# Mutations in a minibinder against alpha-ribazole phosphatase CobZ

Target, alpha-ribazole phosphatase CobZ: MVQRLAERGISLEEMVSTALSMYVPDPSMGTEEEVSERVRQELLRALEDPNVAALLLAALKLEEAGGRGAIPRVPADRYRSDPVELVADELLGLQIAQYIGGSRALFEFYRWDREKPGLIASLPPFLDDALGGLLAGVMVKVCS

Starting binder: SPPRLFFARLLYELMKAQIEKEVREAEEYGSTPKSAARRERMRADLAHSKKEVEREERKEAAQ

The predicted pose of the binder on its target:
């Protein structure tokens, strides 16, 4: 999965950096460098989970389909404008977050969906929500 | 749109349920400054989420 994301311009380091931009400082968690290393390790662990990998693969495939207008009733130009009738991306991202981080990940996913930090701001609809869900879930797990 | 309203309501209700659970846990097992601060942030997020639901409801009512 790391390689598939890297092929899309989404590096492991960029994901860690983006997650740290959402980190609420807590002295009991150690230095930011120590937190950064825990984020990297939890992210790698999450990406090795076959359920997370499968949901991310689904997001990658849906992203490709959306971009070529293959989603029924959502033409490619409509897809690129983040269509209000499409919420499947948010449902997918929410479930990724909740699978990784449990029910508290709902709040972190809400924050990520509202803020769209770092690399998230430049992603198309399915990758936006899937990566937001992944990183929100990882951050909840690191900070719990 | 009906799908947008559905998602806004779903997220709001799930967040509300989680806050209610954490309040019950704090009553039973105690609170710390850290856990109290977390619940305060959660309440602010829930309030923002409720406004989002109301915004989507107004959009549907304007049809």
């Amino acid at each position: 999965m790391v390689q598939r994301l890297a092929e899309r311009g989404i590096s492991l380091e960029e994901m860690v950096s983006t997650a740290l931009s959402m980190y609420v400082p807590d002295p009991s968690m150690g230095t930011e460098e120590e937190v950064s290393e825990r984020v990297r390790q939890e992210l790698l662990r999450a990406l090795e989970d076959p359920n997370v990998a499968a949901l991310l693969l689904a997001a990658l495939k849906l992203e490709e389909a959306g971009g070529r207008g293959a989603i029924p009733r959502v033409p490619a130009d409509r897809y690129r404008s983040d269509p209000v009738e499409l919420v499947a991306d948010e449902l997918l991202g929410l479930q990724i977050a909740q699978y990784i981080g449990g029910s508290r990940a709902l709040f972190e996913f809400y924050r990520w969906d509202r803020e769209k930090p770092g690399l998230i701001a430049s992603l198309p609809p399915f990758l936006d929500d899937a990566l937001g869900g992944l990183l929100a879930g990882v951050m909840v797990k690191v900070c719990s | 749109s009906p799908p947008r309203l559905f998602f806004a309501r779903l997220l709001y209700e799930l967040m509300k349920a989680q806050i209610e659970k954490e309040v019950r846990e704090a009553e039973e097992y105690g609170s710390t400054p850290k856990s109290a601060a977390r619940r305060e942030r959660m309440r602010a997020d829930l309030a923002h989420s409720k406004k989002e639901v109301e915004r989507e409801e107004r959009k549907e009512a304007a049809q």

All structures and binding changes were predicted computationally, not measured in the laboratory.

## K34H

Binder K34, in helix 2, formed a salt bridge with target D26. Carrying K34H, the binder was about unchanged in predicted binding, and the starting design remained the parent. The histidine only grazed D26, suggesting that the salt bridge contributed little.

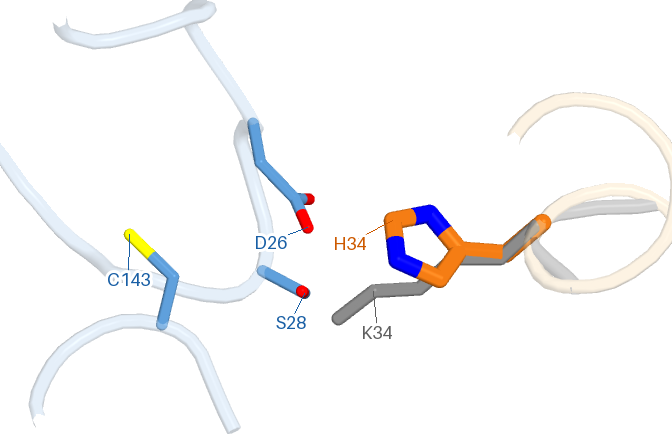
K34H near target D26, S28 and C143, with the old side chain in gray, the new one in orange and target residues in blue. Throughout, dashed lines are the polar contacts of just the one model drawn; the text goes by what most predictions agree on, which may be fewer bonds.

## M15R

Binder M15, in helix 1, rested against target F107 and Y110. For M15R, predicted binding was far lower, and the mutation was dropped. The variant could not be placed reliably on the target, possibly because a charged group is costly to bury against this largely nonpolar patch.

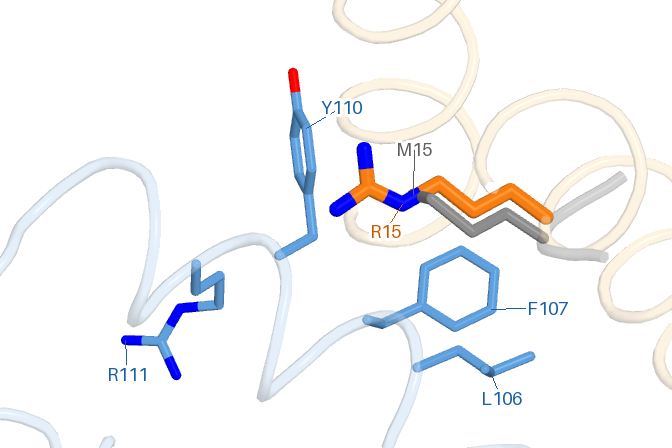
M15R, laid onto the parent's pose, beside target L106, F107, Y110 and R111.

## M15L and R38D

Binder M15 contacted target F107 and Y110, while R38 in helix 2 lay against the like-charged target R104. Together, M15L and R38D weakened predicted affinity, and neither was kept. L15 contacted target L106, F107 and Y110, and D38 formed a salt bridge with R104. These plausible contacts did not explain the decline, although binder S1 and R4 lost their hydrogen bonds to the backbone of target V84.

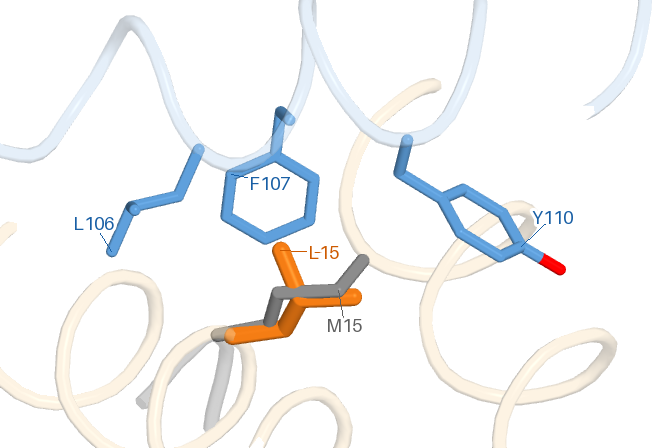
M15L beside target L106, F107 and Y110.

## M15I and D45E

Binder M15 lay on target F107 and Y110, and D45 in helix 2 touched Y110 and paired with target R114. Carrying M15I and D45E, the binder was impaired in predicted binding, so the parent stood. Both new residues kept those partners, and E45 also reached target F107 and R111. However, binder Q18 and I19 lost contact with F107, so the pair may have disturbed the fit around that ring.

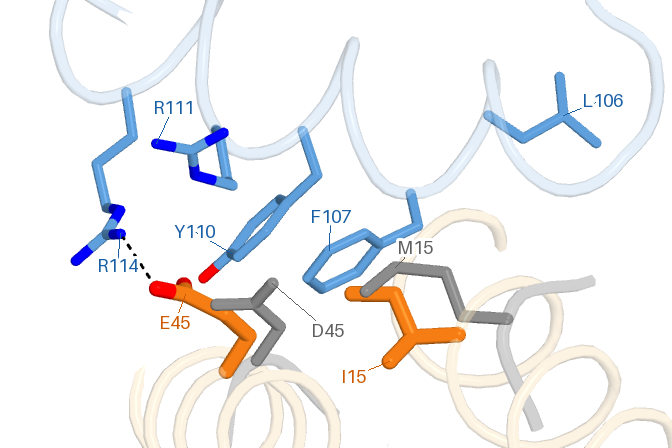
M15I and D45E with target L106, F107, Y110, R111 and R114.

## E52D

Binder E52, in helix 2, had no consistent contact with the target. For E52D, predicted binding was higher, and this variant became the parent. D52 lay against target Y110 and hydrogen-bonded to it, while binder H48 lost a hydrogen bond to the same residue. The shorter side chain probably held its carboxylate in a better position to meet the tyrosine.

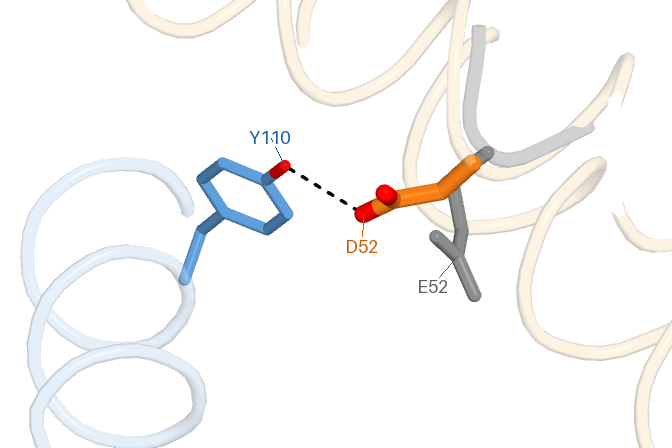
E52D beside target Y110.

## F6A

Binder F6, in helix 1, only brushed target L91. F6A improved predicted affinity and was carried forward. Alanine made no stable contact itself, but binder L11 reached target L94 as binder F7 left it, binder M15 met target L106, and binder Q18 hydrogen-bonded to target S103. Removing a bulky, little-used ring may have let the helix settle more favorably.

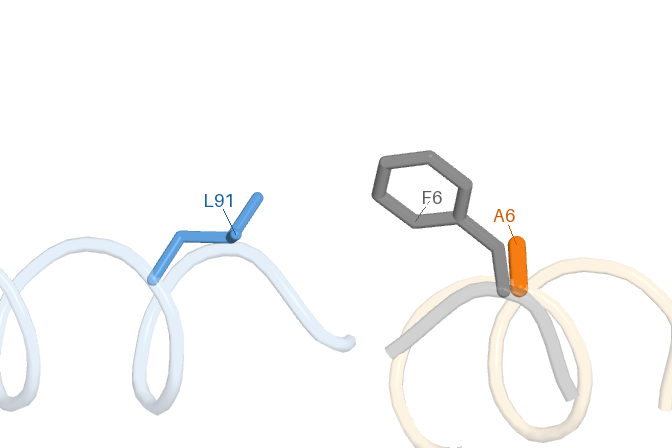
F6A beside target L91.

## I19L and D45I

In the current parent, binder I19 in helix 1 and D45 in helix 2 both touched target F107. Carrying I19L and D45I, the binder was improved in predicted binding, and both mutations were kept. L19 made only marginal contact with F107, whereas I45 nestled against target F107, Y110 and R111. A nonpolar residue at position 45 plausibly suited these aromatic rings, although neither mutation was tested alone.

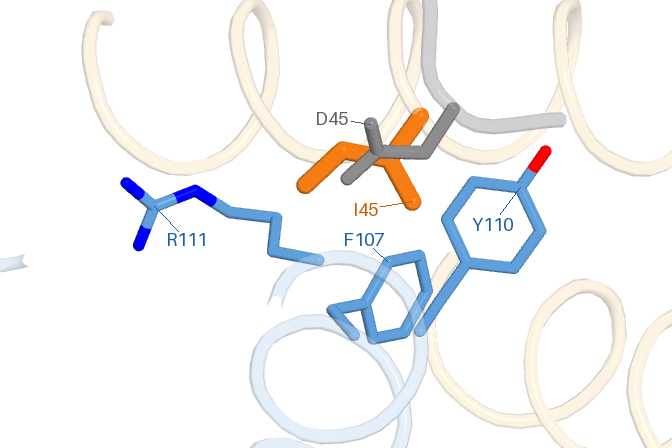
D45I beside target F107, Y110 and R111.

## R4S and R38E

Binder R4, early in helix 1, formed a salt bridge with target D82 and touched target V84, while binder R38 adjoined target R104. For R4S with R38E, predicted binding was far lower, and the pair was discarded. E38 gained a salt bridge with R104, but S4 kept only the V84 contact. Binder S1 and P3 also lost their contacts with target V84 and E85, respectively, suggesting that the N-terminus had loosened from this loop.

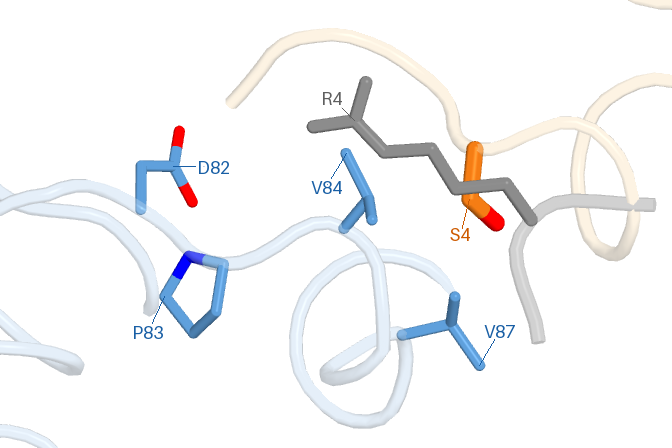
R4S with target D82, P83, V84 and V87.

## F7Y and H48D

Binder F7, in helix 1, sat among target V87, E90, L91 and L94, and H48 in helix 2 contacted target Y110. F7Y with H48D left predicted affinity about as it was, and the parent was retained. Y7 kept all those partners except L94. D48 preserved both the packing and a backbone hydrogen bond with Y110, which may explain why histidine was dispensable.

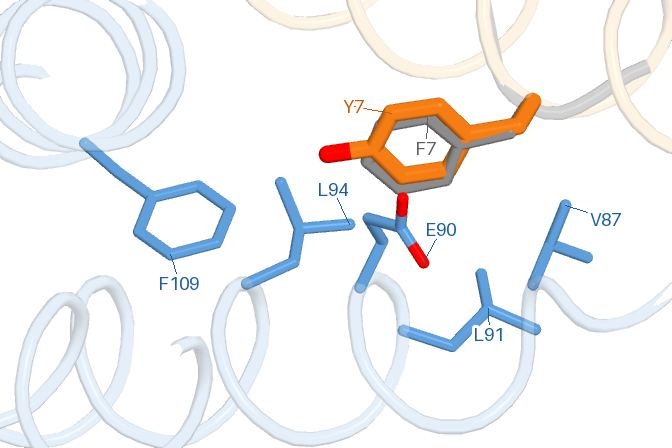
F7Y with target V87, E90, L91, L94 and F109.

## M15D and D52Q

Binder M15 covered target L106, F107 and Y110, while binder D52 hydrogen-bonded to Y110 and paired with target R114. Carrying M15D and D52Q, the binder was severely impaired in predicted binding and was not taken further. No reliable arrangement of the complex emerged. As with M15R, a charge at the nonpolar patch was a likely cause, though losing the D52 charge could also have contributed.

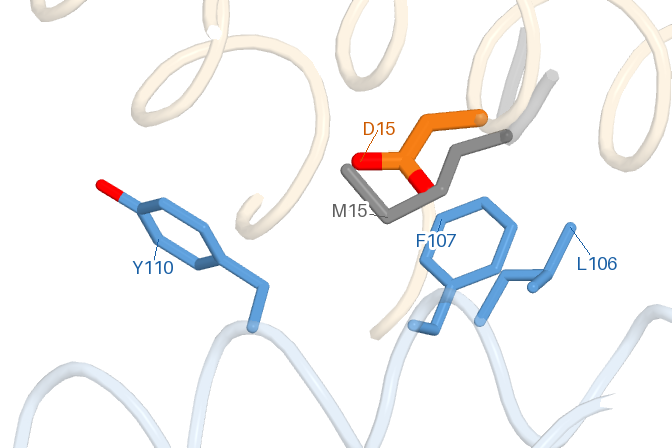
M15D beside target L106, F107 and Y110.

## L10K and M15L

In helix 1, binder L10 skimmed target L91, and binder M15 spanned target L106, F107 and Y110. For L10K with M15L, predicted binding was lower, and neither was adopted. K10 leaned on L91, but L15 did not reach Y110, and binder L11 lost target L94 and Y110. Flexible, unbranched methionine may fit this site better than leucine or isoleucine, although both replacements always came with a second mutation.

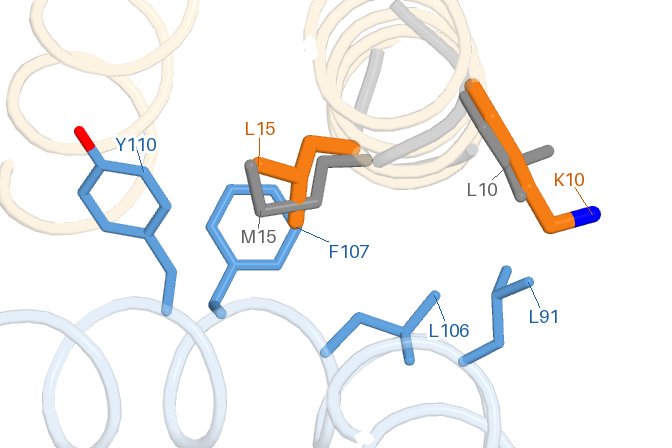
L10K and M15L with target L91, L106, F107 and Y110.

## F7Y

Binder F7, which contacted target V87, E90, L91 and L94, was next mutated alone. F7Y left predicted affinity essentially as it was and was not kept. Tyrosine held the same partners, suggesting that the aromatic ring did the work and the hydroxyl added little.

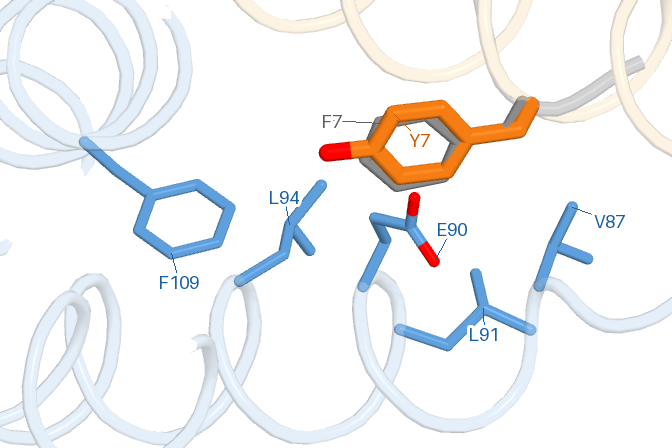
F7Y among target V87, E90, L91, L94 and F109.

## R38E and H48M

Binder R38 lay against target R104, and binder H48 against target Y110. Carrying R38E and H48M, the binder was about unchanged in predicted binding, so the parent stayed. E38 formed a salt bridge with R104, and M48 retained the packing and backbone hydrogen bond with Y110. Tolerance of R38E here pointed to R4S as the likelier cause of the large loss when those two were combined.

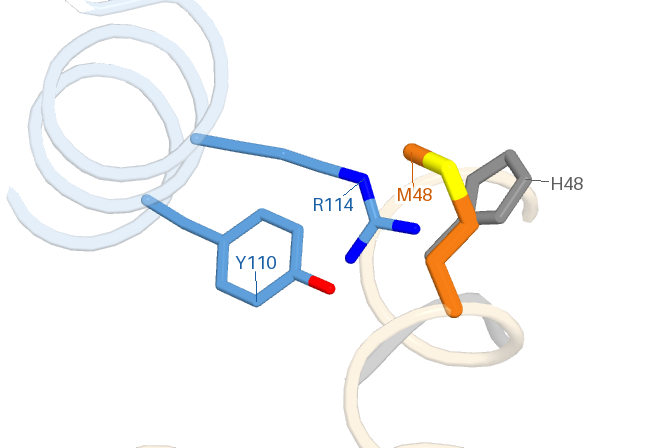
H48M beside target Y110 and R114.

## Q18H

Binder Q18, in helix 1, touched target S103 and F107. For Q18H, predicted binding was steady, and glutamine was retained. Histidine met the same residues, so either polar side chain appeared able to cover this edge of the patch.

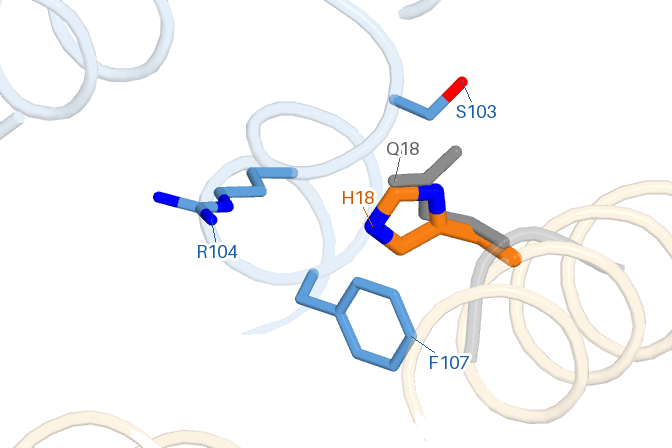
Q18H beside target S103, R104 and F107.

## S49A

Binder S49, in helix 2, contacted target Y110 and made a backbone hydrogen bond to it. S49A had no clear effect on predicted affinity and was not carried forward. Alanine preserved both interactions, implying that the serine hydroxyl was unnecessary.

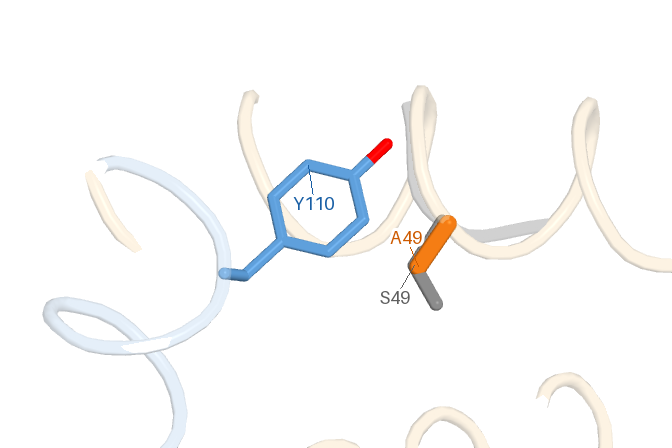
S49A beside target Y110.

## R38Q

Binder R38 placed its positive charge close to target R104. Carrying R38Q, the binder roughly matched the parent in predicted binding and did not replace it. Glutamine scarcely reached R104. Since neither removing the charge nor reversing it in paired variants had helped, the apparent repulsion probably cost little.

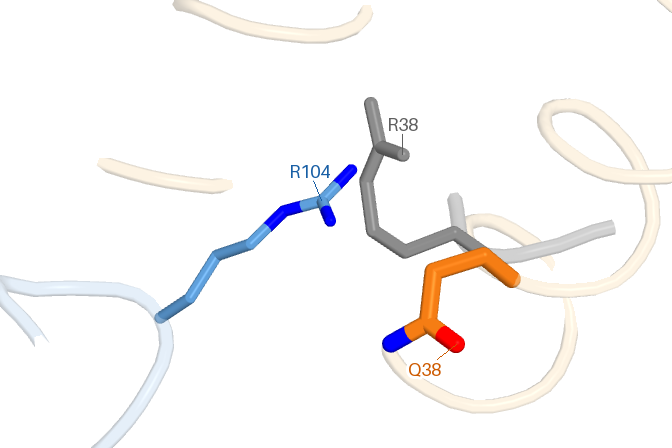
R38Q beside target R104.

## E22R

Binder E22, in helix 1, lay against target R104 and formed a salt bridge with it. For E22R, predicted binding was lower, and glutamate was retained. R22 still touched R104 and gained a hydrogen bond to target S103, but this apparently did not compensate for replacing an attractive charge pair with like charges.

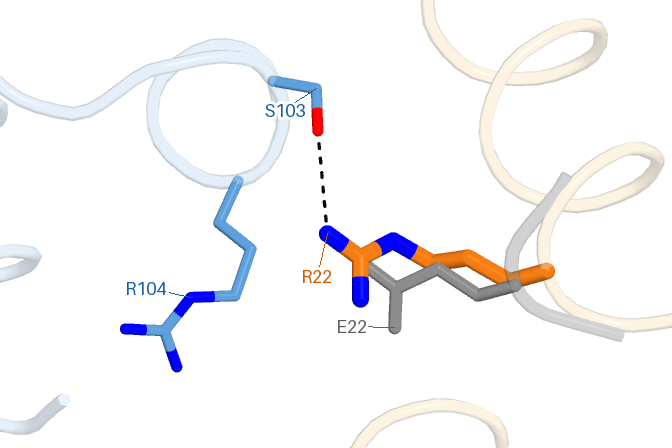
E22R beside target S103 and R104.

## Final design: F6A, I19L, D45I and E52D

The best design had the sequence: SPPRLAFARLLYELMKAQLEKEVREAEEYGSTPKSAARRERMRAILAHSKKDVEREERKEAAQ

Its predicted binding was far better than that of the starting design, and its interface was modelled with confidence.

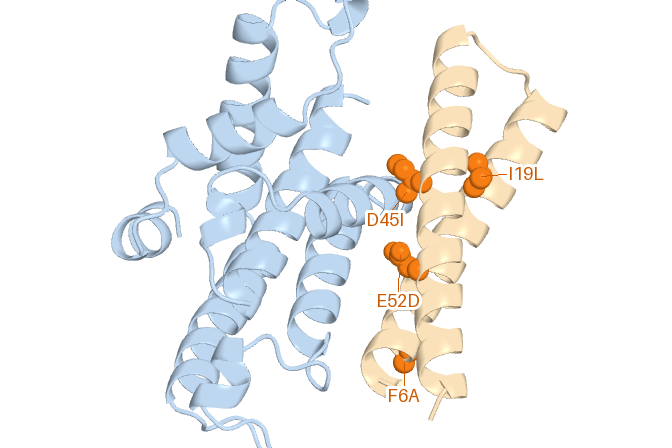
The final complex, with the target in pale blue, the binder in pale orange and the side chains changed by F6A, I19L, D45I and E52D as orange spheres.

## What the predictions favored against CobZ

The predictions favored nonpolar coverage of target L106, F107 and Y110, supplied by binder L11, L14, M15, M42 and I45. Methionine was preferred at position 15, and isoleucine at position 45 helped in combination with I19L. An aromatic residue at binder position 7, either phenylalanine or tyrosine, covered target V87, E90, L91 and L94, while neighboring position 6 did better with a small alanine.

Around this core, the favored polar residues were a short acid at binder position 52 for target Y110 and R114, an acid at position 22 for target R104, and probably arginine at position 4 for the target loop around D82. Binder positions 18, 34, 38, 48 and 49 tolerated substitution without clear gain. The predictions argued against a charge at position 15, a positive residue at position 22 and, less certainly, branching at position 15 or shortening the side chain at position 4.